# Designing a nanobody against Bifidobacterium SecB

The target is the preprotein translocase subunit SecB from Bifidobacterium, or possibly one domain of it. The site combines a stretch of beta sheet with neighboring helices and loops, and the binder is a 117-residue nanobody.

Target sequence: MTERNLVSQFRQTESSASVKWLGADDDDVRYAMRVNFATSPTNTKSSHTLLLKTTVAFIRYSSVDELDKQSDSAIDAESVFFVEATTAEANAYELVAELWPVIRWAVLTQVNLLGKDMSRWLPVRISATDIVAD

Starting nanobody: QVQLQESGGGLVQAGGSLRLSCAASGSISRNIVLGWYRQAPGKQRELVAVIMFDRPDYADSVKGRFTISRDNAKNTVYLQMDSLRPEDTAVYYCNARHLQRNSPRYWGQGTQVTVSS

Predicted complex (target, then binder):
Amino acid sequence: MTERNLVSQFRQTESSASVKWLGADDDDVRYAMRVNFATSPTNTKSSHTLLLKTTVAFIRYSSVDELDKQSDSAIDAESVFFVEATTAEANAYELVAELWPVIRWAVLTQVNLLGKDMSRWLPVRISATDIVAD
Amino acid sequence: QVQLQESGGGLVQAGGSLRLSCAASGSISRNIVLGWYRQAPGKQRELVAVIMFDRPDYADSVKGRFTISRDNAKNTVYLQMDSLRPEDTAVYYCNARHLQRNSPRYWGQGTQVTVSS
């Protein structure tokens, strides 16, 4: 098996989260989530580096009818990473997928500091085709 | 644009099974909610099952009888319908959307399921 390695270096530069739903959750509450990303140039002017912003929104619901009618988030989290790719032609969707375990950990850590454990609702792995650009 | 095409509907006796398929054009993100809706004559369209990031969820009326799944390699969503009842008779529609207020919804043409008593 040949492992692809698209990232040579990375570090987190920003992290934030907010909790918008302040009430209690009953046993039947579930969360859907949306994962989005955006890229921007770094101040290094290198073609191999980028800032990768990942946004996760958790949407609270108790029934599929409720989910069908709403998309307002109950919890938002954001993480920004400085990324040095191994090639200038690296696909940003693939970079997010490769970094996902670290991004996931960063998101869950920030949300946990606000008293919420969202680990069961955020997938351990994603693929490049799972990701929607903003 | 996403194009969706349902298949697998038909006539089946109560207690029987059917498997519906929904083929999507291009790759469908697991981050997008994929679902099955149904509409019986004279009734409003209702959500039956959804899947997002391979996690399914169901309307109470079908829980335990229906199973939604996806095959990412084939870009296809399935609805396995077991223990069918006459009240499951409807046109079944595949749907895709992003979880965002006012995001566009993409619909298939529908496939008829008729359950005889």

Numbering runs sequentially along each chain and follows no antibody scheme. Target residues are labeled as such, and all others belong to the nanobody. Every structure and binding change here comes from computation, not measurement.

At the start, the first binding loop, CDR1, meets target Arg34, Val35 and Asp130. CDR2 reaches from target Arg30 and Tyr61 to a hydrophobic patch around target Pro123 and Ile126. CDR3 and the framework face the helix carrying target Val64, Leu67 and Asp68.

## CDR1 and its surroundings

The first trial changes valine 33 to leucine in CDR1 and is predicted to improve binding. Val33 has no stable partner, whereas Leu33 just reaches target Leu67. The longer hydrocarbon chain plausibly suits this nonpolar neighbor, although Asn31 and Met52 lose some packing against the target. This design becomes the running best.

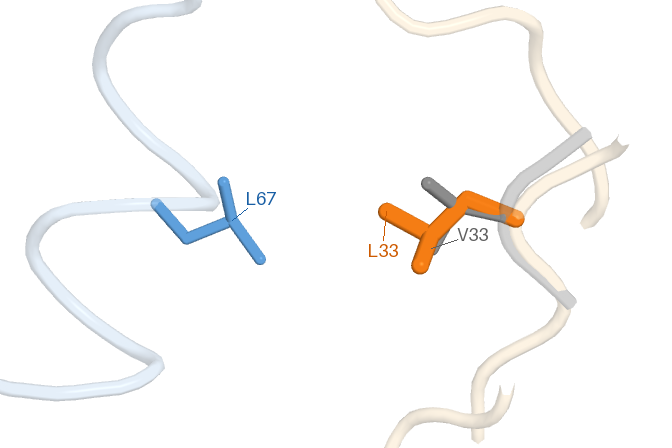
Valine 33 to leucine beside target Leu67, with the old side chain in gray, the new one in orange and the target in blue. Dashes in these pictures mark polar contacts in a single prediction; the text goes by what most predictions agree on, which may be fewer bonds.

Next, serine 27 to arginine is paired with arginine 30 to methionine, and computed binding goes up. Arg27 brushes the surface around target Thr129, where serine made no lasting contact. Position 30 gives up a salt bridge to target Asp130, but Met30 forms a backbone hydrogen bond with that residue and packs against target Met33, Val35 and Ile126. Covering these nonpolar groups may repay the lost charge pair, though this trial cannot divide the credit. Both substitutions are carried forward.

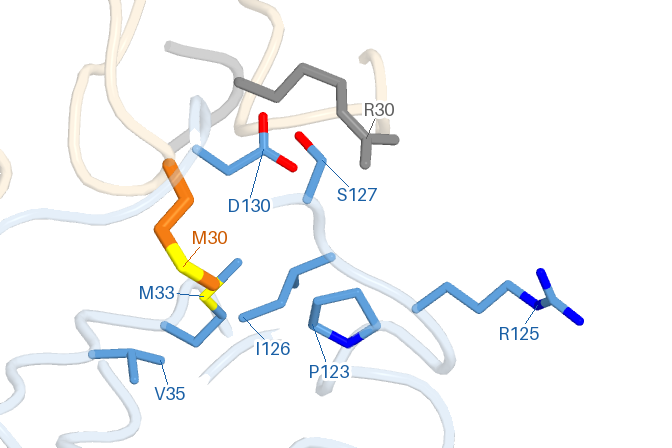
Arginine 30 to methionine among target Met33, Val35, Pro123, Ile126 and Asp130.

Changing isoleucine 28 to phenylalanine leaves predicted binding about the same. Either side chain only grazes target Thr129, so the ring appears to find nothing new to cover. The running best keeps Ile28.

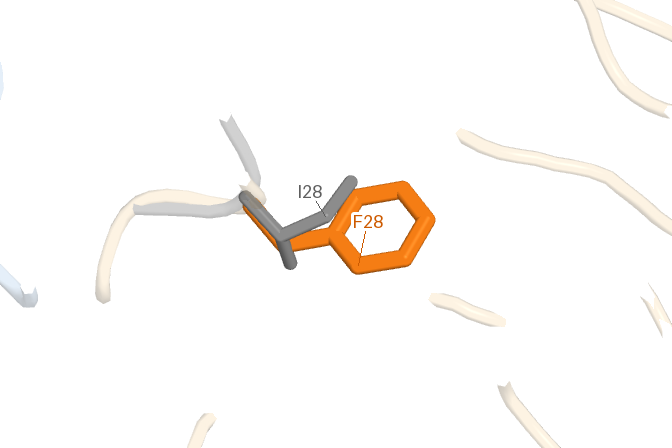
Isoleucine 28 to phenylalanine, with no target residue near enough to be drawn.

Leucine 33 to arginine, made with leucine 99 to phenylalanine in CDR3, is computed to be unfavorable. Position 33 trades packing against target Leu67 for a salt bridge with target Asp68. Phe99 keeps a backbone hydrogen bond to target Arg34 and adds contact with target Ala32 and Leu67, while Arg97 changes hydrogen-bond partners. The new salt bridge may not repay the cost of drawing a charge out of water. Neither substitution is kept.

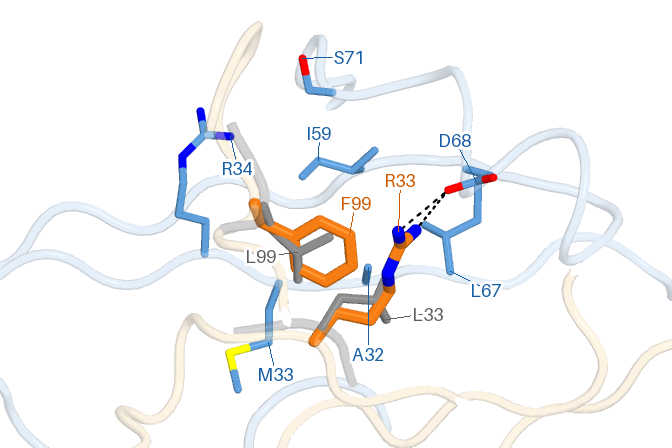
Leucine 33 to arginine and leucine 99 to phenylalanine, with target Ala32, Arg34, Leu67 and Asp68.

## The target strand and the flanking loops

Methionine 52 to glutamine in CDR2, together with serine 103 to asparagine in CDR3, comes out ahead in the prediction. Met52 lay against target Ala32, Tyr61 and Leu67, whereas Gln52 rests on target Met33 and hydrogen bonds to its backbone. Asn103 gains only a glancing contact with target Ser71. Elsewhere, Met30 reaches target Pro123 and Arg97 bonds to the backbone of target Gln70. An amide satisfying the strand's backbone is a likely explanation, but the two substitutions are not tested apart. Both join the running best.

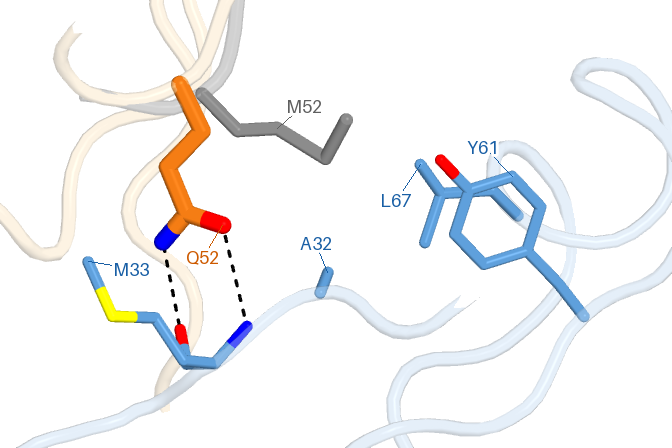
Methionine 52 to glutamine, with target Ala32, Met33, Tyr61 and Leu67.

Returning arginine 27 to serine is predicted to be tolerated. Hydrogen bonds to the backbone of target Thr129 and Ile131 give way to a light touch on target Val132. Those bonds seem to add little, which points to Met30 as the source of the earlier paired gain. The running best retains Arg27.

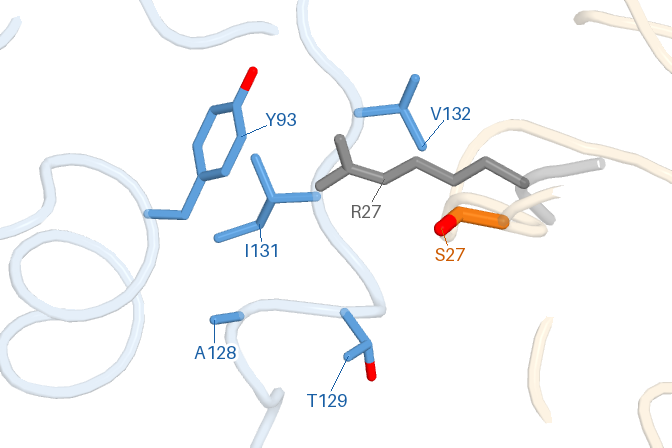
Arginine 27 to serine near target Thr129, Ile131 and Val132.

Combining asparagine 31 to glutamine in CDR1 with phenylalanine 53 to leucine in CDR2 is predicted to impair binding. Gln31 preserves the hydrogen bonds to target Val35 and Asn36, but its packing moves from target Arg34 to Val132. Leu53 still meets target Pro123 and Asp130, exchanging target Ile126 for Met33. A smaller side chain may cover this patch less well than the ring, though either substitution could be responsible. Both are dropped.

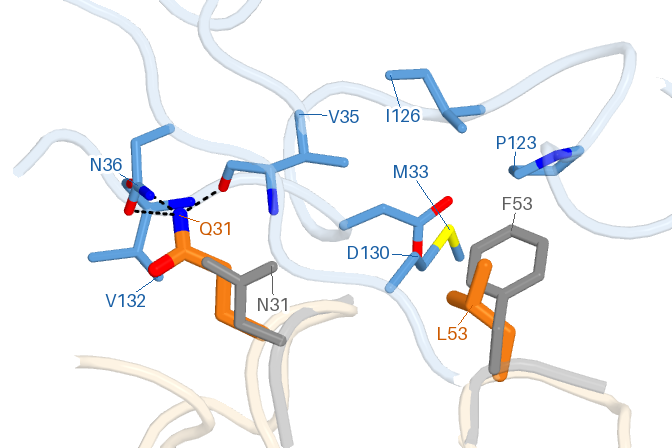
Asparagine 31 to glutamine and phenylalanine 53 to leucine, with target Val35, Asn36, Pro123 and Ile126.

With tyrosine 58 to phenylalanine in CDR2, computed binding holds steady. Both rings merely skim target Arg30 and Val64, suggesting that the hydroxyl does little at the interface. Tyr58 stays.

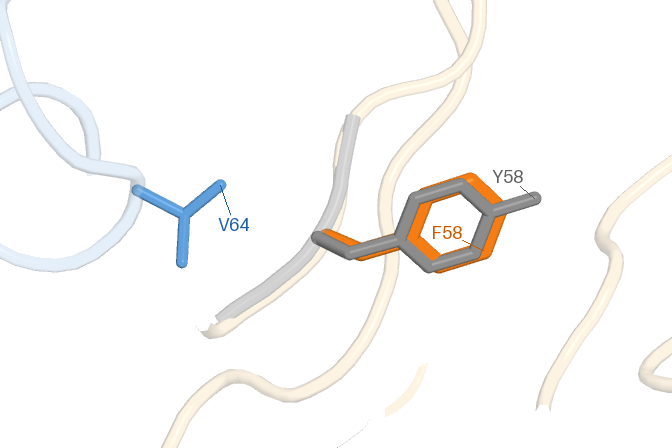
Tyrosine 58 to phenylalanine beside target Val64.

Glutamine 52 to valine, paired with arginine 97 to tyrosine in CDR3, is predicted to be severely damaging. Val52 touches target Ala32, but its side chain cannot hydrogen bond to target Met33. Tyr97 loses arginine's bonds to the backbone of target Leu67 and Gln70 and finds no stable replacement. Leaving these backbone groups without their partners is probably costly, although each position's share is unknown. The pair is discarded.

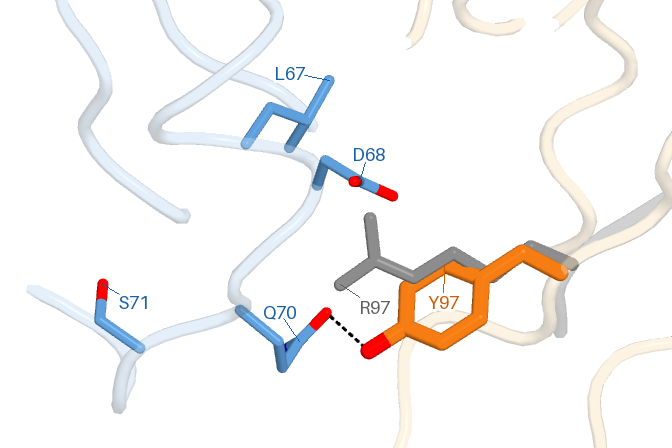
Arginine 97 to tyrosine, with target Leu67, Asp68, Gln70 and Ser71.

Changing arginine 27 to lysine comes out level in the prediction. Lys27 leans on target Val132 in place of bonding to the backbone of target Thr129 and Ile131. With serine, lysine and arginine all faring alike, this position looks permissive, and Arg27 remains.

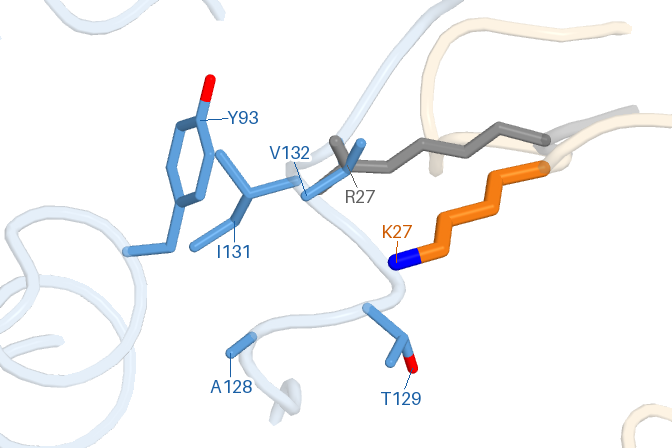
Arginine 27 to lysine near target Thr129, Ile131 and Val132.

Serine 29 to alanine in CDR1, with leucine 99 to phenylalanine, is computed to be neutral. Ala29 adds target Ile131 to an existing contact with target Val132. Phe99 spreads beyond target Ile59 onto target Ala32, Met33 and Arg34, but Met30 loses contact with target Met33 and Val35, perhaps offsetting the gain. Tolerance of Phe99 here suggests that Arg33 was the liability in the earlier pairing. The running best is unchanged.

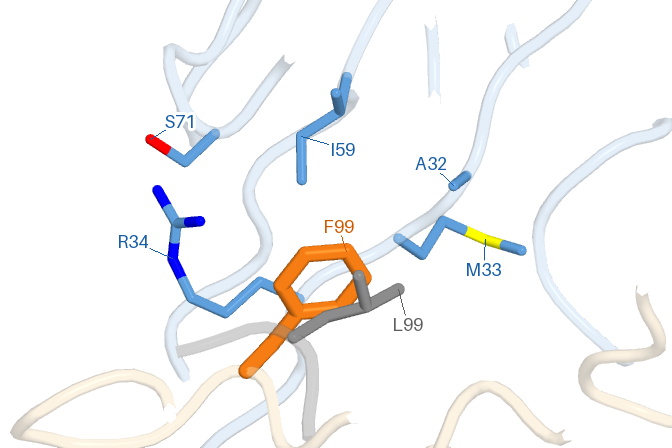
Leucine 99 to phenylalanine, with target Ala32, Met33, Arg34 and Ile59.

## CDR2 between target Arg30 and Pro123

Arginine 55 to tyrosine and aspartate 57 to alanine together leave computed binding about where it was. Tyr55 packs against target Met33, Trp121 and Pro123, and its backbone partner shifts from target Trp121 to Leu122. Ala57 touches target Arg30 and Tyr61 but forfeits aspartate's salt bridge to the former and hydrogen bond to the latter. Added aromatic packing may balance these losses, or the polar contacts may be dispensable. Neither substitution is adopted.

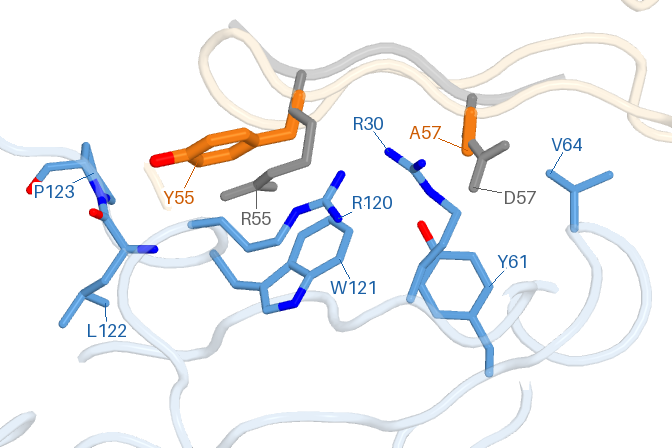
Arginine 55 to tyrosine and aspartate 57 to alanine, with target Arg30, Tyr61, Trp121 and Pro123.

Leucine 33 to lysine, with phenylalanine 53 to histidine, comes out behind in the prediction. Lys33 still lies against target Leu67. His53 keeps target Pro123 and hydrogen bonds to target Asp130, but loses target Ile126, while Arg55 and Arg97 also shed bonds to the target backbone. Both substitutions bring polar groups to nonpolar partners, so either could explain the decline. Leu33 and Phe53 are retained.

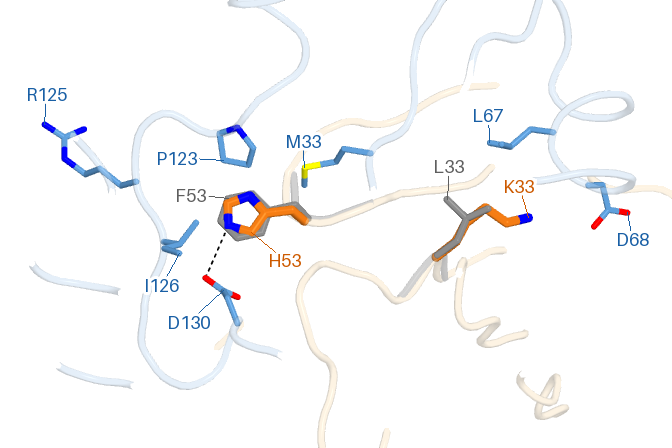
Leucine 33 to lysine and phenylalanine 53 to histidine, with target Leu67, Pro123, Ile126 and Asp130.

When valine 50 to isoleucine accompanies aspartate 57 to glutamate, computed binding goes down sharply. Position 50 makes only faint contact before and after. Glu57 maintains the salt bridge with target Arg30 but loses target Tyr61 and Val64. The whole nanobody shifts, and framework Tyr37 loses its hydrogen bond to target Asp68. Extra bulk at either position may force this movement, and the pair is set aside.

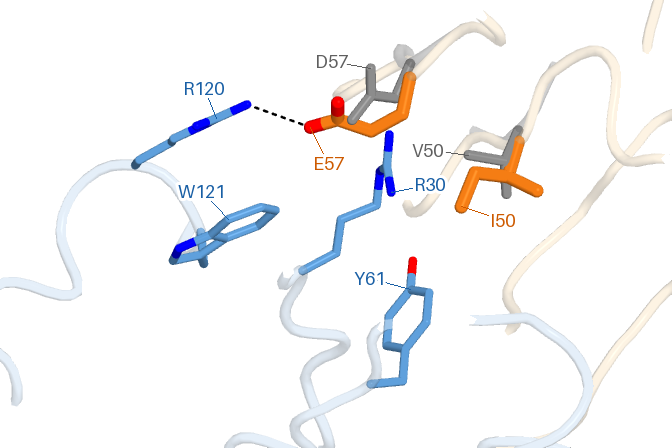
Valine 50 to isoleucine and aspartate 57 to glutamate near target Arg30, Tyr61 and Trp121, with the old binder laid onto the new pose.

On its own, aspartate 57 to tyrosine is computed to be strongly unfavorable. The ring rests against target Arg30 with no salt bridge, and the contacts with target Tyr61 and Val64 disappear. The nanobody again moves, and Met30 loses target Met33 and Pro123. Because alanine was tolerated here, albeit alongside Tyr55, size seems a better explanation than charge alone. Asp57 stays.

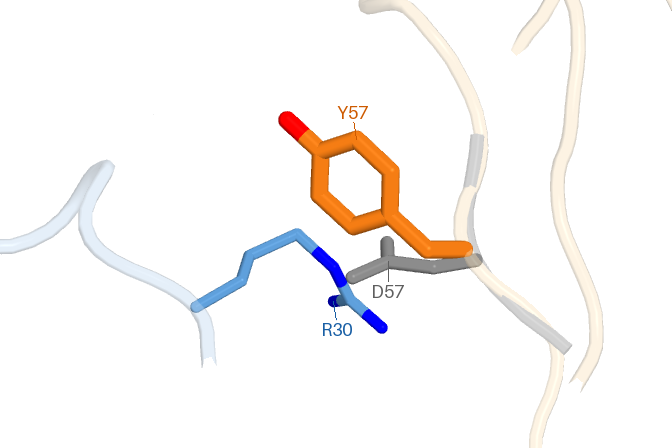
Aspartate 57 to tyrosine beside target Arg30, with the old binder laid onto the new pose.

## The interface as a whole

The best design overall carries valine 33 to leucine, serine 27 to arginine, arginine 30 to methionine, methionine 52 to glutamine and serine 103 to asparagine. Its predicted binding is far better than that of the starting nanobody, and its interface is modelled with confidence.

Final nanobody: QVQLQESGGGLVQAGGSLRLSCAASGRISMNILLGWYRQAPGKQRELVAVIQFDRPDYADSVKGRFTISRDNAKNTVYLQMDSLRPEDTAVYYCNARHLQRNNPRYWGQGTQVTVSS

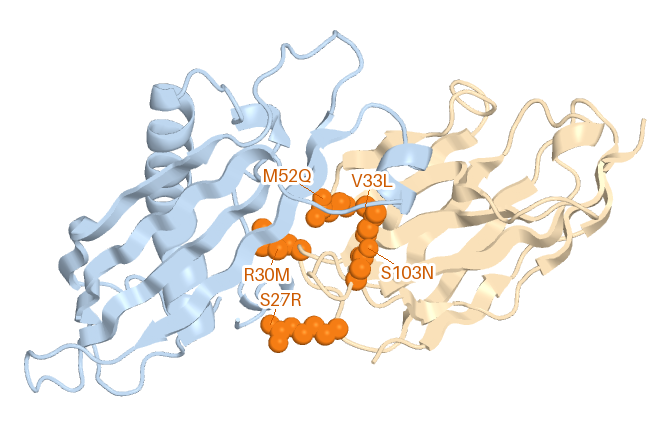
The final complex, with the target in pale blue, the nanobody in pale orange and the side chains that differ from the start as orange spheres.

The predictions favor nonpolar side chains over the target's hydrophobic surfaces: methionine at 30 and phenylalanine at 53 against target Pro123 and Ile126, and leucine at 33 against target Leu67. They also favor side chains that hydrogen bond to the target backbone, as Gln52 and Arg97 do. Most of these preferences are inferred from paired substitutions. Asn31 bonds to the target strand, while Tyr37 and Arg105, which are never varied, hold target Asp68.

Position 57 appears to need a compact residue, with aspartate engaging both target Arg30 and Tyr61. Positions 27, 28, 29, 58 and 99 accept the alternatives tried without predicted gain. The predictions argue against bulk at 57, positive charge at 33, a smaller or more polar residue at 53, and removing the hydrogen-bonding side chains at 52 and 97 together.